Nanobody design against a Bacteroidota FeoA domain-containing protein

Target, a FeoA domain-containing protein from Bacteroidota (possibly a single domain of it): MKSAAQLKKRESSIIDSLPEGPLCVKLMEMGCLPGEPIRLLYRAPLGDPLCFEVSGYTLILRKSEAAQIRLVE

Starting nanobody, numbered sequentially along the chain: QVQLVESGGGLAQAGGSLRLSCAASGRTSGIHAMAWFRQPPGKEREFVAAGRWNGGSTYYADSVKGRFTISRDNAKNTVYLQMNSLKPEDTAVYYCAALWRDYSRPPPFFLYWGQGTQVTVSS

Computed backbone of the complex, before any changes:
């Protein structure tokens, strides 16, 4: 299954599911919901964190957090 | 601001059904999505279901998929959680949440919470 951490630079996809637990609440408060488009803008030089665009604004996530966002293929 | 009031909680037998309601009032035109969370006794609050306010995509936690359905009545600004095939492990305080968006600025999202409704499922 593809996750947000596997997106290529400037690649977009649609969020399919969110992780369980407190991270789900954090992600929803940042505008990440199933059905929302998400696009990787860039990775920091060491590959972590990752910078995404969701709903027209920028979202920075640790690679471990982004790996828990599943995408529609 | 948005106010959320849950109702429909109570006692159910295992295998039974309940329908929860969440009535939204106030500045409801800013609602982007609605969600249900639950907090089982002695545990952290966990996600149950979500749906876009416009009636688009829905999403369910694996533990409730196929048993629970989120739906909406636009005329009443009300979201429902239909809970079928209830299990004792569904016992929790159920919270309604609204993801609210201010269209007059860069899209900040705010999550408003209801006060919760108790659901108890006996064996």
């Amino acid at each position: 299954m593809k996750s947000a951490a596997q997106l290529k630079k400037r690649e977009s996809s649609i969020i399919d599911s969110l992780p369980e637990g407190p991270l789900c609440v954090k992600l929803m408060e940042m505008g990440c919901l199933p059905g929302e488009p998400i696009r990787l803008l860039y990775r920091a030089p060491l590959g972590d964190p990752l910078c995404f665009e969701v709903s027209g604004y920028t979202l920075i996530l640790r690679k471990s957090e982004a790996a828990q966002i599943r995408l529609v293929e | 601001q948005v106010q959320l009031v849950e109702s429909g909680g109570g006692l159910a037998q295992a295998g039974g059904s309940l329908r929860l309601s969440c009535a939204a009032s106030g500045r409801t035109s800013g609602i982007h999505a609605m969600a249900w969370f639950r907090q089982p006794p002695g545990k952290e609050r966990e996600f149950v279901a979500a749906g876009r306010w416009n009636g688009g995509s829905t999403y369910y936690a694996d533990s409730v998929k196929g048993r629970f359905t989120i739906s909406r009545d636009n005329a009443k600004n009300t979201v429902y959680l239909q809970m079928n095939s209830l299990k004792p492990e569904d016992t929790a305080v159920y919270y309604c949440a609204a993801l609210w968006r201010d269209y007059s600025r860069p899209p900040p999202f705010f999550l408003y919470w209801g006060q919760g409704t108790q659901v108890t499922v006996s064996s």

Every structure and outcome here comes from computational prediction, and nothing has been measured.

Candidate 1. Ser57→Thr/Tyr59→Leu/Phe109→Ile underperforms the starting nanobody in silico. In the starting design, CDR2 residue Ser57 grazes target Pro34, and Tyr59 lies against target Ser17 and Pro34. Phe109 in CDR3 covers target Glu29, Gly31 and Ser55. The variant has no reliable pose. Branched aliphatic side chains may be poor substitutes for flat rings on these surfaces, though the swaps cannot be judged separately.

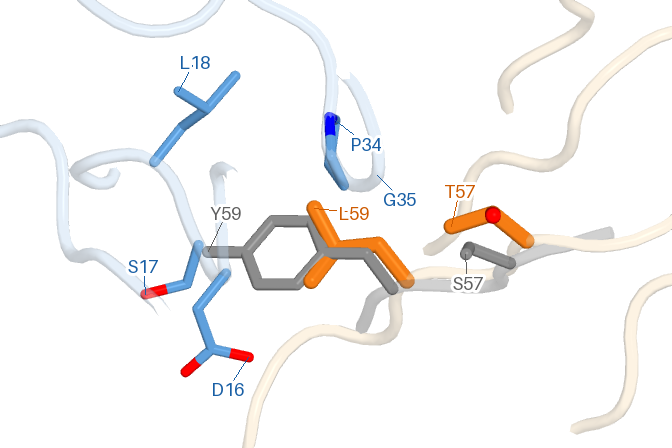
Tyr59→Leu and Ser57→Thr near target Ser17 and Pro34, with old side chains in gray, new ones in orange and target residues in blue. Throughout, dashed lines are the polar contacts of just the one model drawn; the discussion ignores those that don't recur across predictions.

Candidate 2. Ala50→Ser/Arg52→His/Arg101→Lys leaves the prediction essentially unchanged. Arg52 in CDR2 forms a salt bridge with target Glu36, and histidine replaces this with a hydrogen bond and packing against the same residue. The binder's Ser50 and Lys101, at positions that had no stable contact, now meet target Leu33 and brush target Ser55, respectively. Glu36 seems to accept a polar partner without a full charge, although the other new contacts could be masking a cost. The starting nanobody remains the working design.

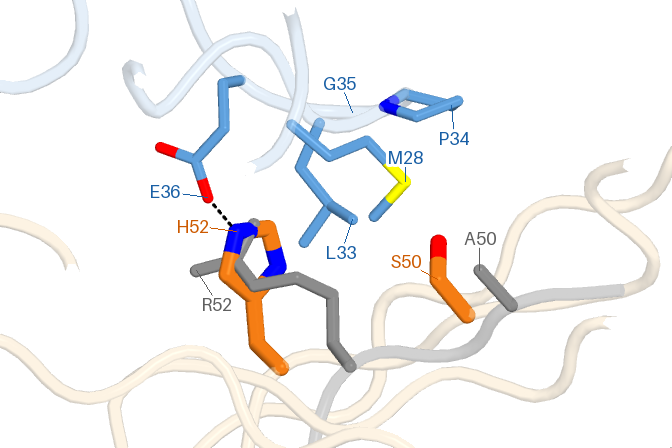
Arg52→His and Ala50→Ser beside target Leu33 and Glu36.

Candidate 3. Arg52→Ile/Tyr103→Ser/Pro107→Gly is a predicted loss. Tyr103 and Pro107, both in CDR3, have no lasting contact in the working design, so the only direct interaction removed is the salt bridge from Arg52 to target Glu36. Isoleucine offers that carboxylate neither charge nor a hydrogen bond. Glycine may also loosen CDR3, and the variant cannot be placed with confidence.

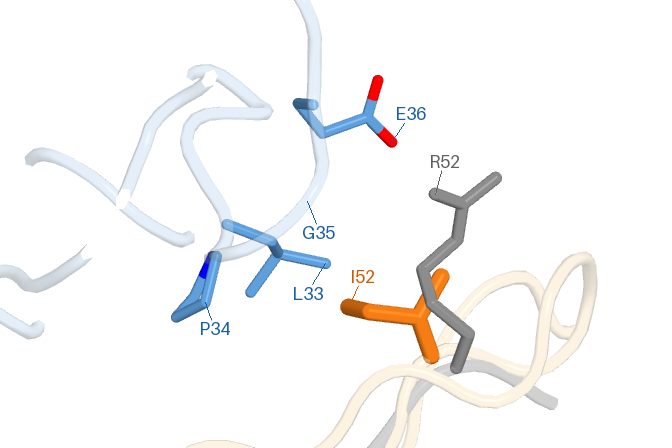
Arg52→Ile near target Leu33 and Glu36, with the variant laid onto the earlier design's pose.

Candidate 4. Arg52→Ile/Pro107→Val/Phe109→Leu is disfavored by the calculation and has no dependable pose. The binder again gives up its salt bridge to target Glu36, and also loses the ring that lies over target Glu29, Gly31 and Ser55. Both candidates with Ile52 fare worse while the one with His52 holds level, which suggests that this position should stay polar.

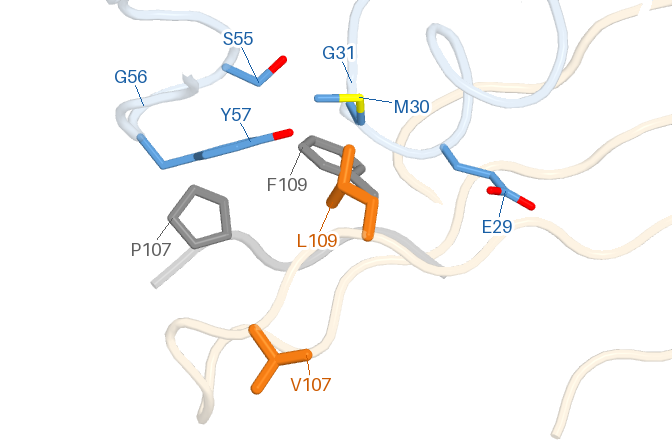
Phe109→Leu and Pro107→Val near target Glu29, Gly31 and Ser55.

Candidate 5. Pro106→Asn/Phe110→Glu outperforms the working design in silico. Neither CDR3 position had a steady contact before. Afterwards Asn106 only skims target Tyr57, and Glu110 still has no regular partner. These contacts do not explain the gain, which might come from a change in the loop's shape. Both swaps enter the working design.

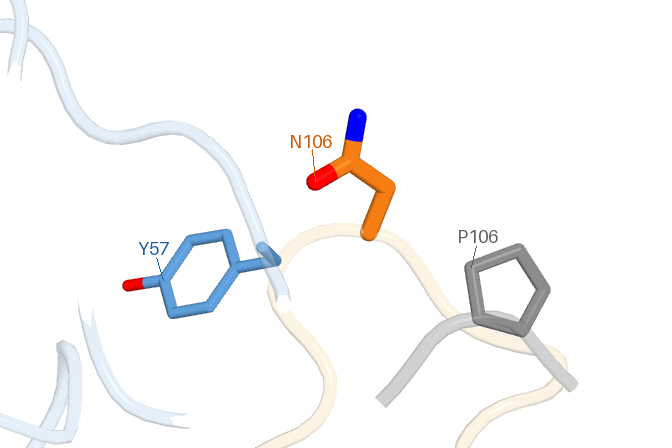
Pro106→Asn beside target Tyr57, with the old binder laid onto the new pose.

Candidate 6. Tyr103→Asn/Pro108→Phe is predicted to bind much more weakly. In the updated working design, binder Tyr103 lightly touches target Ser55, while Pro108 rests against target Tyr57. Proline both restrains the backbone and offers a compact face to an aromatic ring. A bulky phenylalanine may upset either role, but the variant's pose is too uncertain to tell.

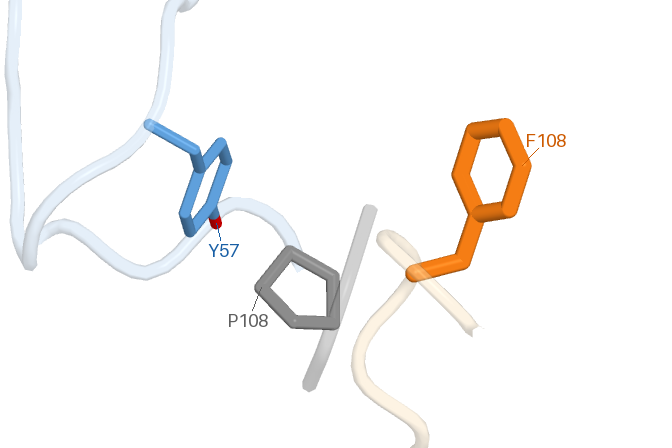
Pro108→Phe next to target Tyr57.

Candidate 7. Tyr59→Val/Leu99→Trp brings a large predicted loss and no credible pose. The binder's Tyr59 lies over target Pro34 and Gly35, and Leu99 in CDR3 makes a hydrophobic contact with target Leu33. Valine may be too short to cover the first site, and tryptophan too large for the second.

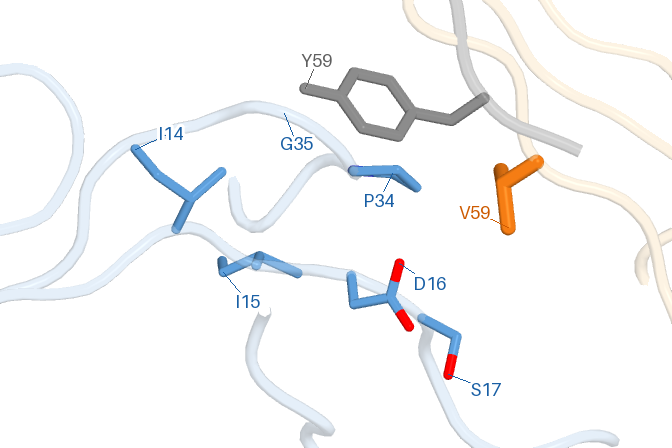
Tyr59→Val near target Ser17, Pro34 and Gly35.

Candidate 8. Pro107→Phe/Phe109→Thr is far inferior by the score. Binder Pro107 sits against target Tyr57 in the working design, and Phe109 spans target Gly31, Ser55 and Tyr57. No convincing pose survives the swaps. Glycine leaves the target backbone open to a flat ring, so a small threonine probably covers this patch poorly, and a ring at 107 does not make up for the change.

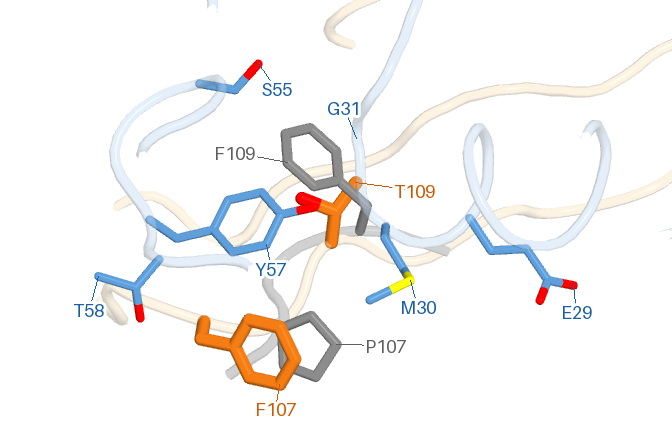
Phe109→Thr and Pro107→Phe near target Gly31, Ser55 and Tyr57.

Candidate 9. His32→Glu/Ser104→Tyr/Pro107→Arg is favored by the calculation. Where binder Pro107 leaned on target Tyr57, arginine packs against target Glu29 and forms a salt bridge with it. In CDR1, His32 gives up its hydrogen bond and packing with target Glu36, and the new glutamate only grazes target Leu33. Position 104 has no steady contact before or after. The pose also shifts: framework Phe37 meets target Val25, and framework Phe47 packs against target Glu20, with a hydrogen bond between their backbones. Binder Tyr59 leaves target Gly35, and Phe109 leaves target Ser55. The new charge pair is a plausible source of the gain, but so is the repositioning. All three swaps are carried forward.

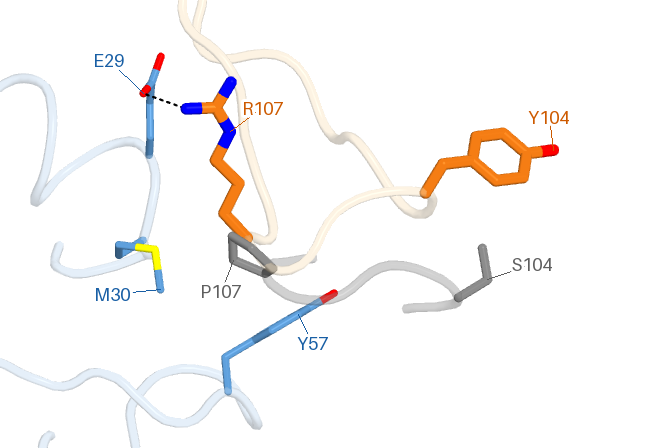
Pro107→Arg and Ser104→Tyr, shown with target Glu29, Met30 and Tyr57.

Candidate 10. Arg107→Ile/Phe109→Leu/Leu111→Phe underperforms by a wide margin in silico. All three CDR3 positions engage target Glu29 in the working design. Arg107 supplies the salt bridge, Phe109 a backbone-to-backbone hydrogen bond, and Leu111 another hydrogen bond from its backbone. Phe109 also lies over target Gly31, and Leu111 against target Val25. The variant has no reliable pose, perhaps because it removes the charge while reshaping the packing around those hydrogen bonds.

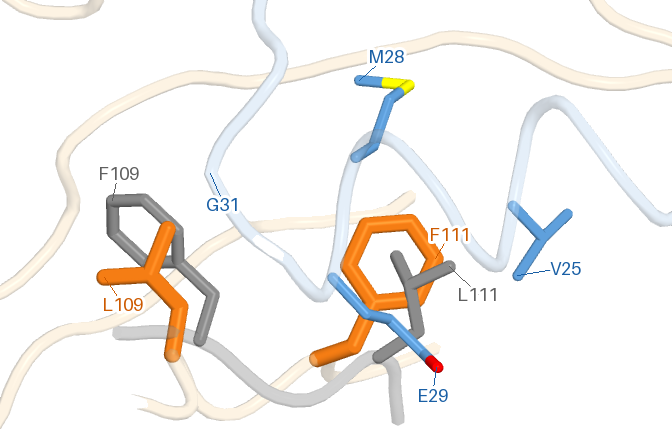
Leu111→Phe and Phe109→Leu beside target Val25, Met28, Glu29 and Gly31.

Candidate 11. Tyr104→Gly/Glu110→Tyr is strongly disfavored by the calculation. Binder position 104 has no steady contact as either residue, and position 110 loses only a marginal touch on target Glu29. So small a change in contacts does not account for the result. An effect on the conformation of CDR3 is possible.

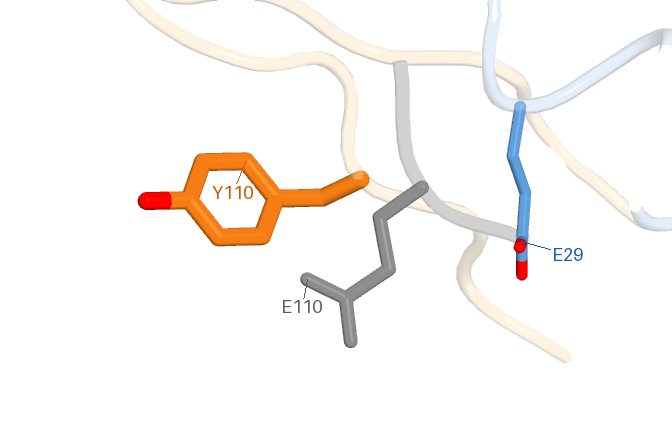
Glu110→Tyr near target Glu29.

Candidate 12. With Leu99→Thr/Leu111→Arg, predicted binding is much weaker. The binder's Leu99 now packs against target Met28, Glu29 and Leu33, and Leu111 against target Val25. Threonine shortens one hydrophobic side chain, while arginine brings a charge to the other's nonpolar site. Either could explain why no trustworthy pose emerges. The nearby target Glu29 is evidently not enough to make this combination favorable.

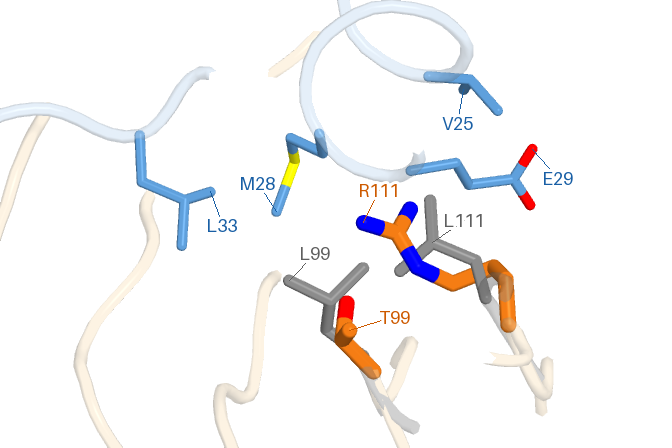
Leu99→Thr and Leu111→Arg near target Val25, Met28, Glu29 and Leu33, with the variant laid onto the earlier design's pose.

Candidate 13. Phe109→Arg/Glu110→Tyr gives a large predicted loss. Binder Arg109 still packs against target Glu29 and Gly31, but lacks the backbone hydrogen bond that Phe109 made to Glu29, and Tyr110 finds no stable partner. The salt bridge from Arg107 to target Glu29 disappears too, as does the packing of binder Glu44 on target Pro22 and of Arg52 on target Leu33. New contacts from binder Tyr59 to target Ser17 and Leu18 do not compensate. The weakened hold on Glu29 is a likely cause, though Tyr110 also appears in candidate 11 and may share responsibility.

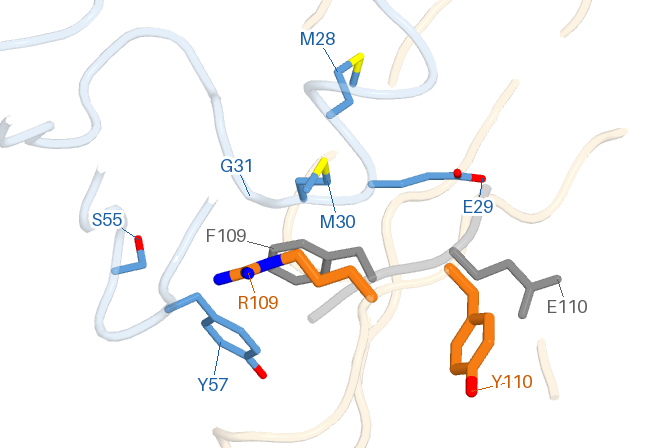
Phe109→Arg and Glu110→Tyr around target Glu29 and Gly31.

Candidate 14. Arg107→Leu/Pro108→Leu is markedly inferior by the score, and its pose is unresolved. Leucine cannot replace the salt bridge from binder Arg107 to target Glu29. Pro108 fits against target Glu29, Met30 and Tyr57, and its replacement keeps the hydrophobic character but not the backbone restraint. Together with candidate 6, this hints that the proline's shape matters.

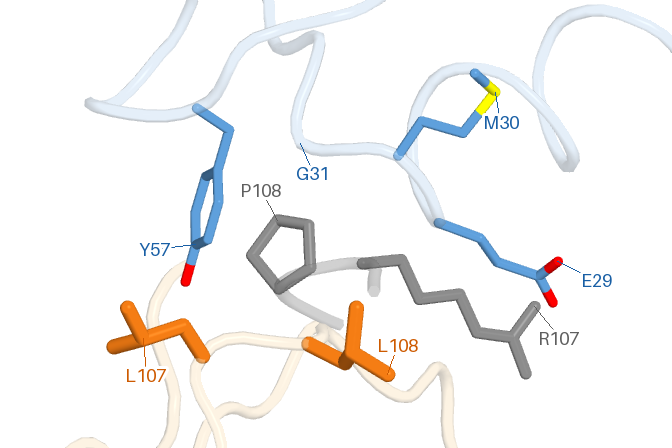
Pro108→Leu and Arg107→Leu beside target Glu29, Met30 and Tyr57.

Candidate 15. Arg107→His/Phe109→Gln/Glu110→Arg is predicted to bind far more weakly, with no well-defined pose. At 107, histidine is shorter than arginine and mostly uncharged, making it a poor replacement in the salt bridge to target Glu29. Glutamine removes the ring over target Gly31. Arginine at 110, where glutamate only brushed target Glu29, does not rescue the variant, which suggests that the placement of a positive charge matters more than its mere presence.

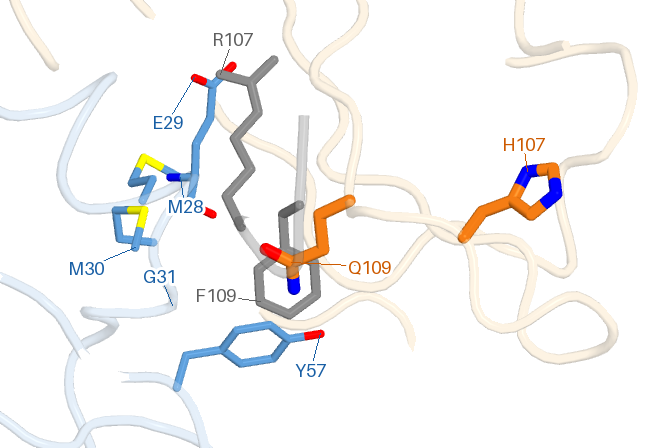
Phe109→Gln and Arg107→His near target Glu29 and Gly31, with the variant laid onto the earlier design's pose.

Candidate 16. Ala33→Leu/Tyr59→Phe/Leu111→Met is a predicted gain. Binder Met111 keeps the leucine's contact with target Val25 and its backbone hydrogen bond to target Glu29, and adds packing against Met28 and Glu29. Phe59 retains a ring on target Pro34 and now reaches target Met28 as well. In CDR1, the binder's new Leu33 just touches the target's Leu33, where alanine had no steady contact. Framework Phe47 takes over from Phe37 against target Met28. Fuller hydrophobic coverage of that methionine probably helps, though no swap is tested alone. All three join the working design.

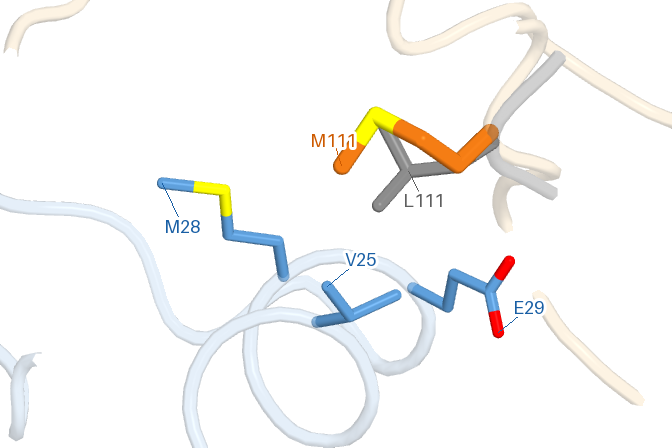
Leu111→Met beside target Val25, Met28 and Glu29.

Candidate 16 is the best design overall. It is far superior to the starting nanobody by the score, and its interface is predicted with confidence. It carries His32→Glu/Ala33→Leu/Tyr59→Phe/Ser104→Tyr/Pro106→Asn/Pro107→Arg/Phe110→Glu/Leu111→Met.

Final sequence: QVQLVESGGGLAQAGGSLRLSCAASGRTSGIELMAWFRQPPGKEREFVAAGRWNGGSTFYADSVKGRFTISRDNAKNTVYLQMNSLKPEDTAVYYCAALWRDYYRNRPFEMYWGQGTQVTVSS

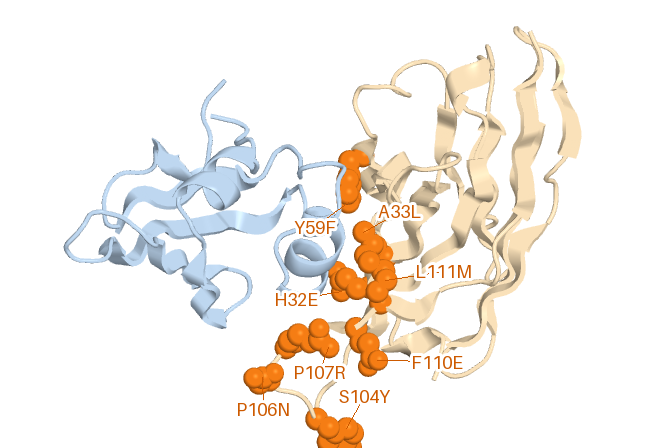
The whole final complex, with the target in pale blue, the binder in pale orange and the side chains that differ from the start as orange spheres.

The predictions favor a binder that covers the hydrophobic face of the target's helix, at Cys24, Val25 and Met28, along with the adjoining Leu33 and Pro34. Framework Phe37, Phe47 and Trp113 do this together with an aromatic ring at 59 and medium-sized nonpolar side chains at 99 and 111, here leucine and methionine. Target Glu29 is the polar focus, held by a salt bridge from Arg107 and by backbone hydrogen bonds from Phe109 and Met111. Beside it, the favored arrangement has Pro108 against target Met30 and Tyr57, and the ring of Phe109 over target Gly31. Target Glu36 suits a polar partner at 52, either arginine or possibly histidine. At the edge, framework Phe47 and Asp62 make backbone hydrogen bonds to target Glu20, and Asp62 pairs with target Arg70.

The calculations disfavor candidates that put an aliphatic residue at 52 or 59, replace Leu99, Arg107, Pro108 or Phe109, or place phenylalanine or arginine at 111. Glu110 also seems worth keeping, although it makes little contact. Since every candidate combines several swaps, these preferences are inferred from patterns across the series.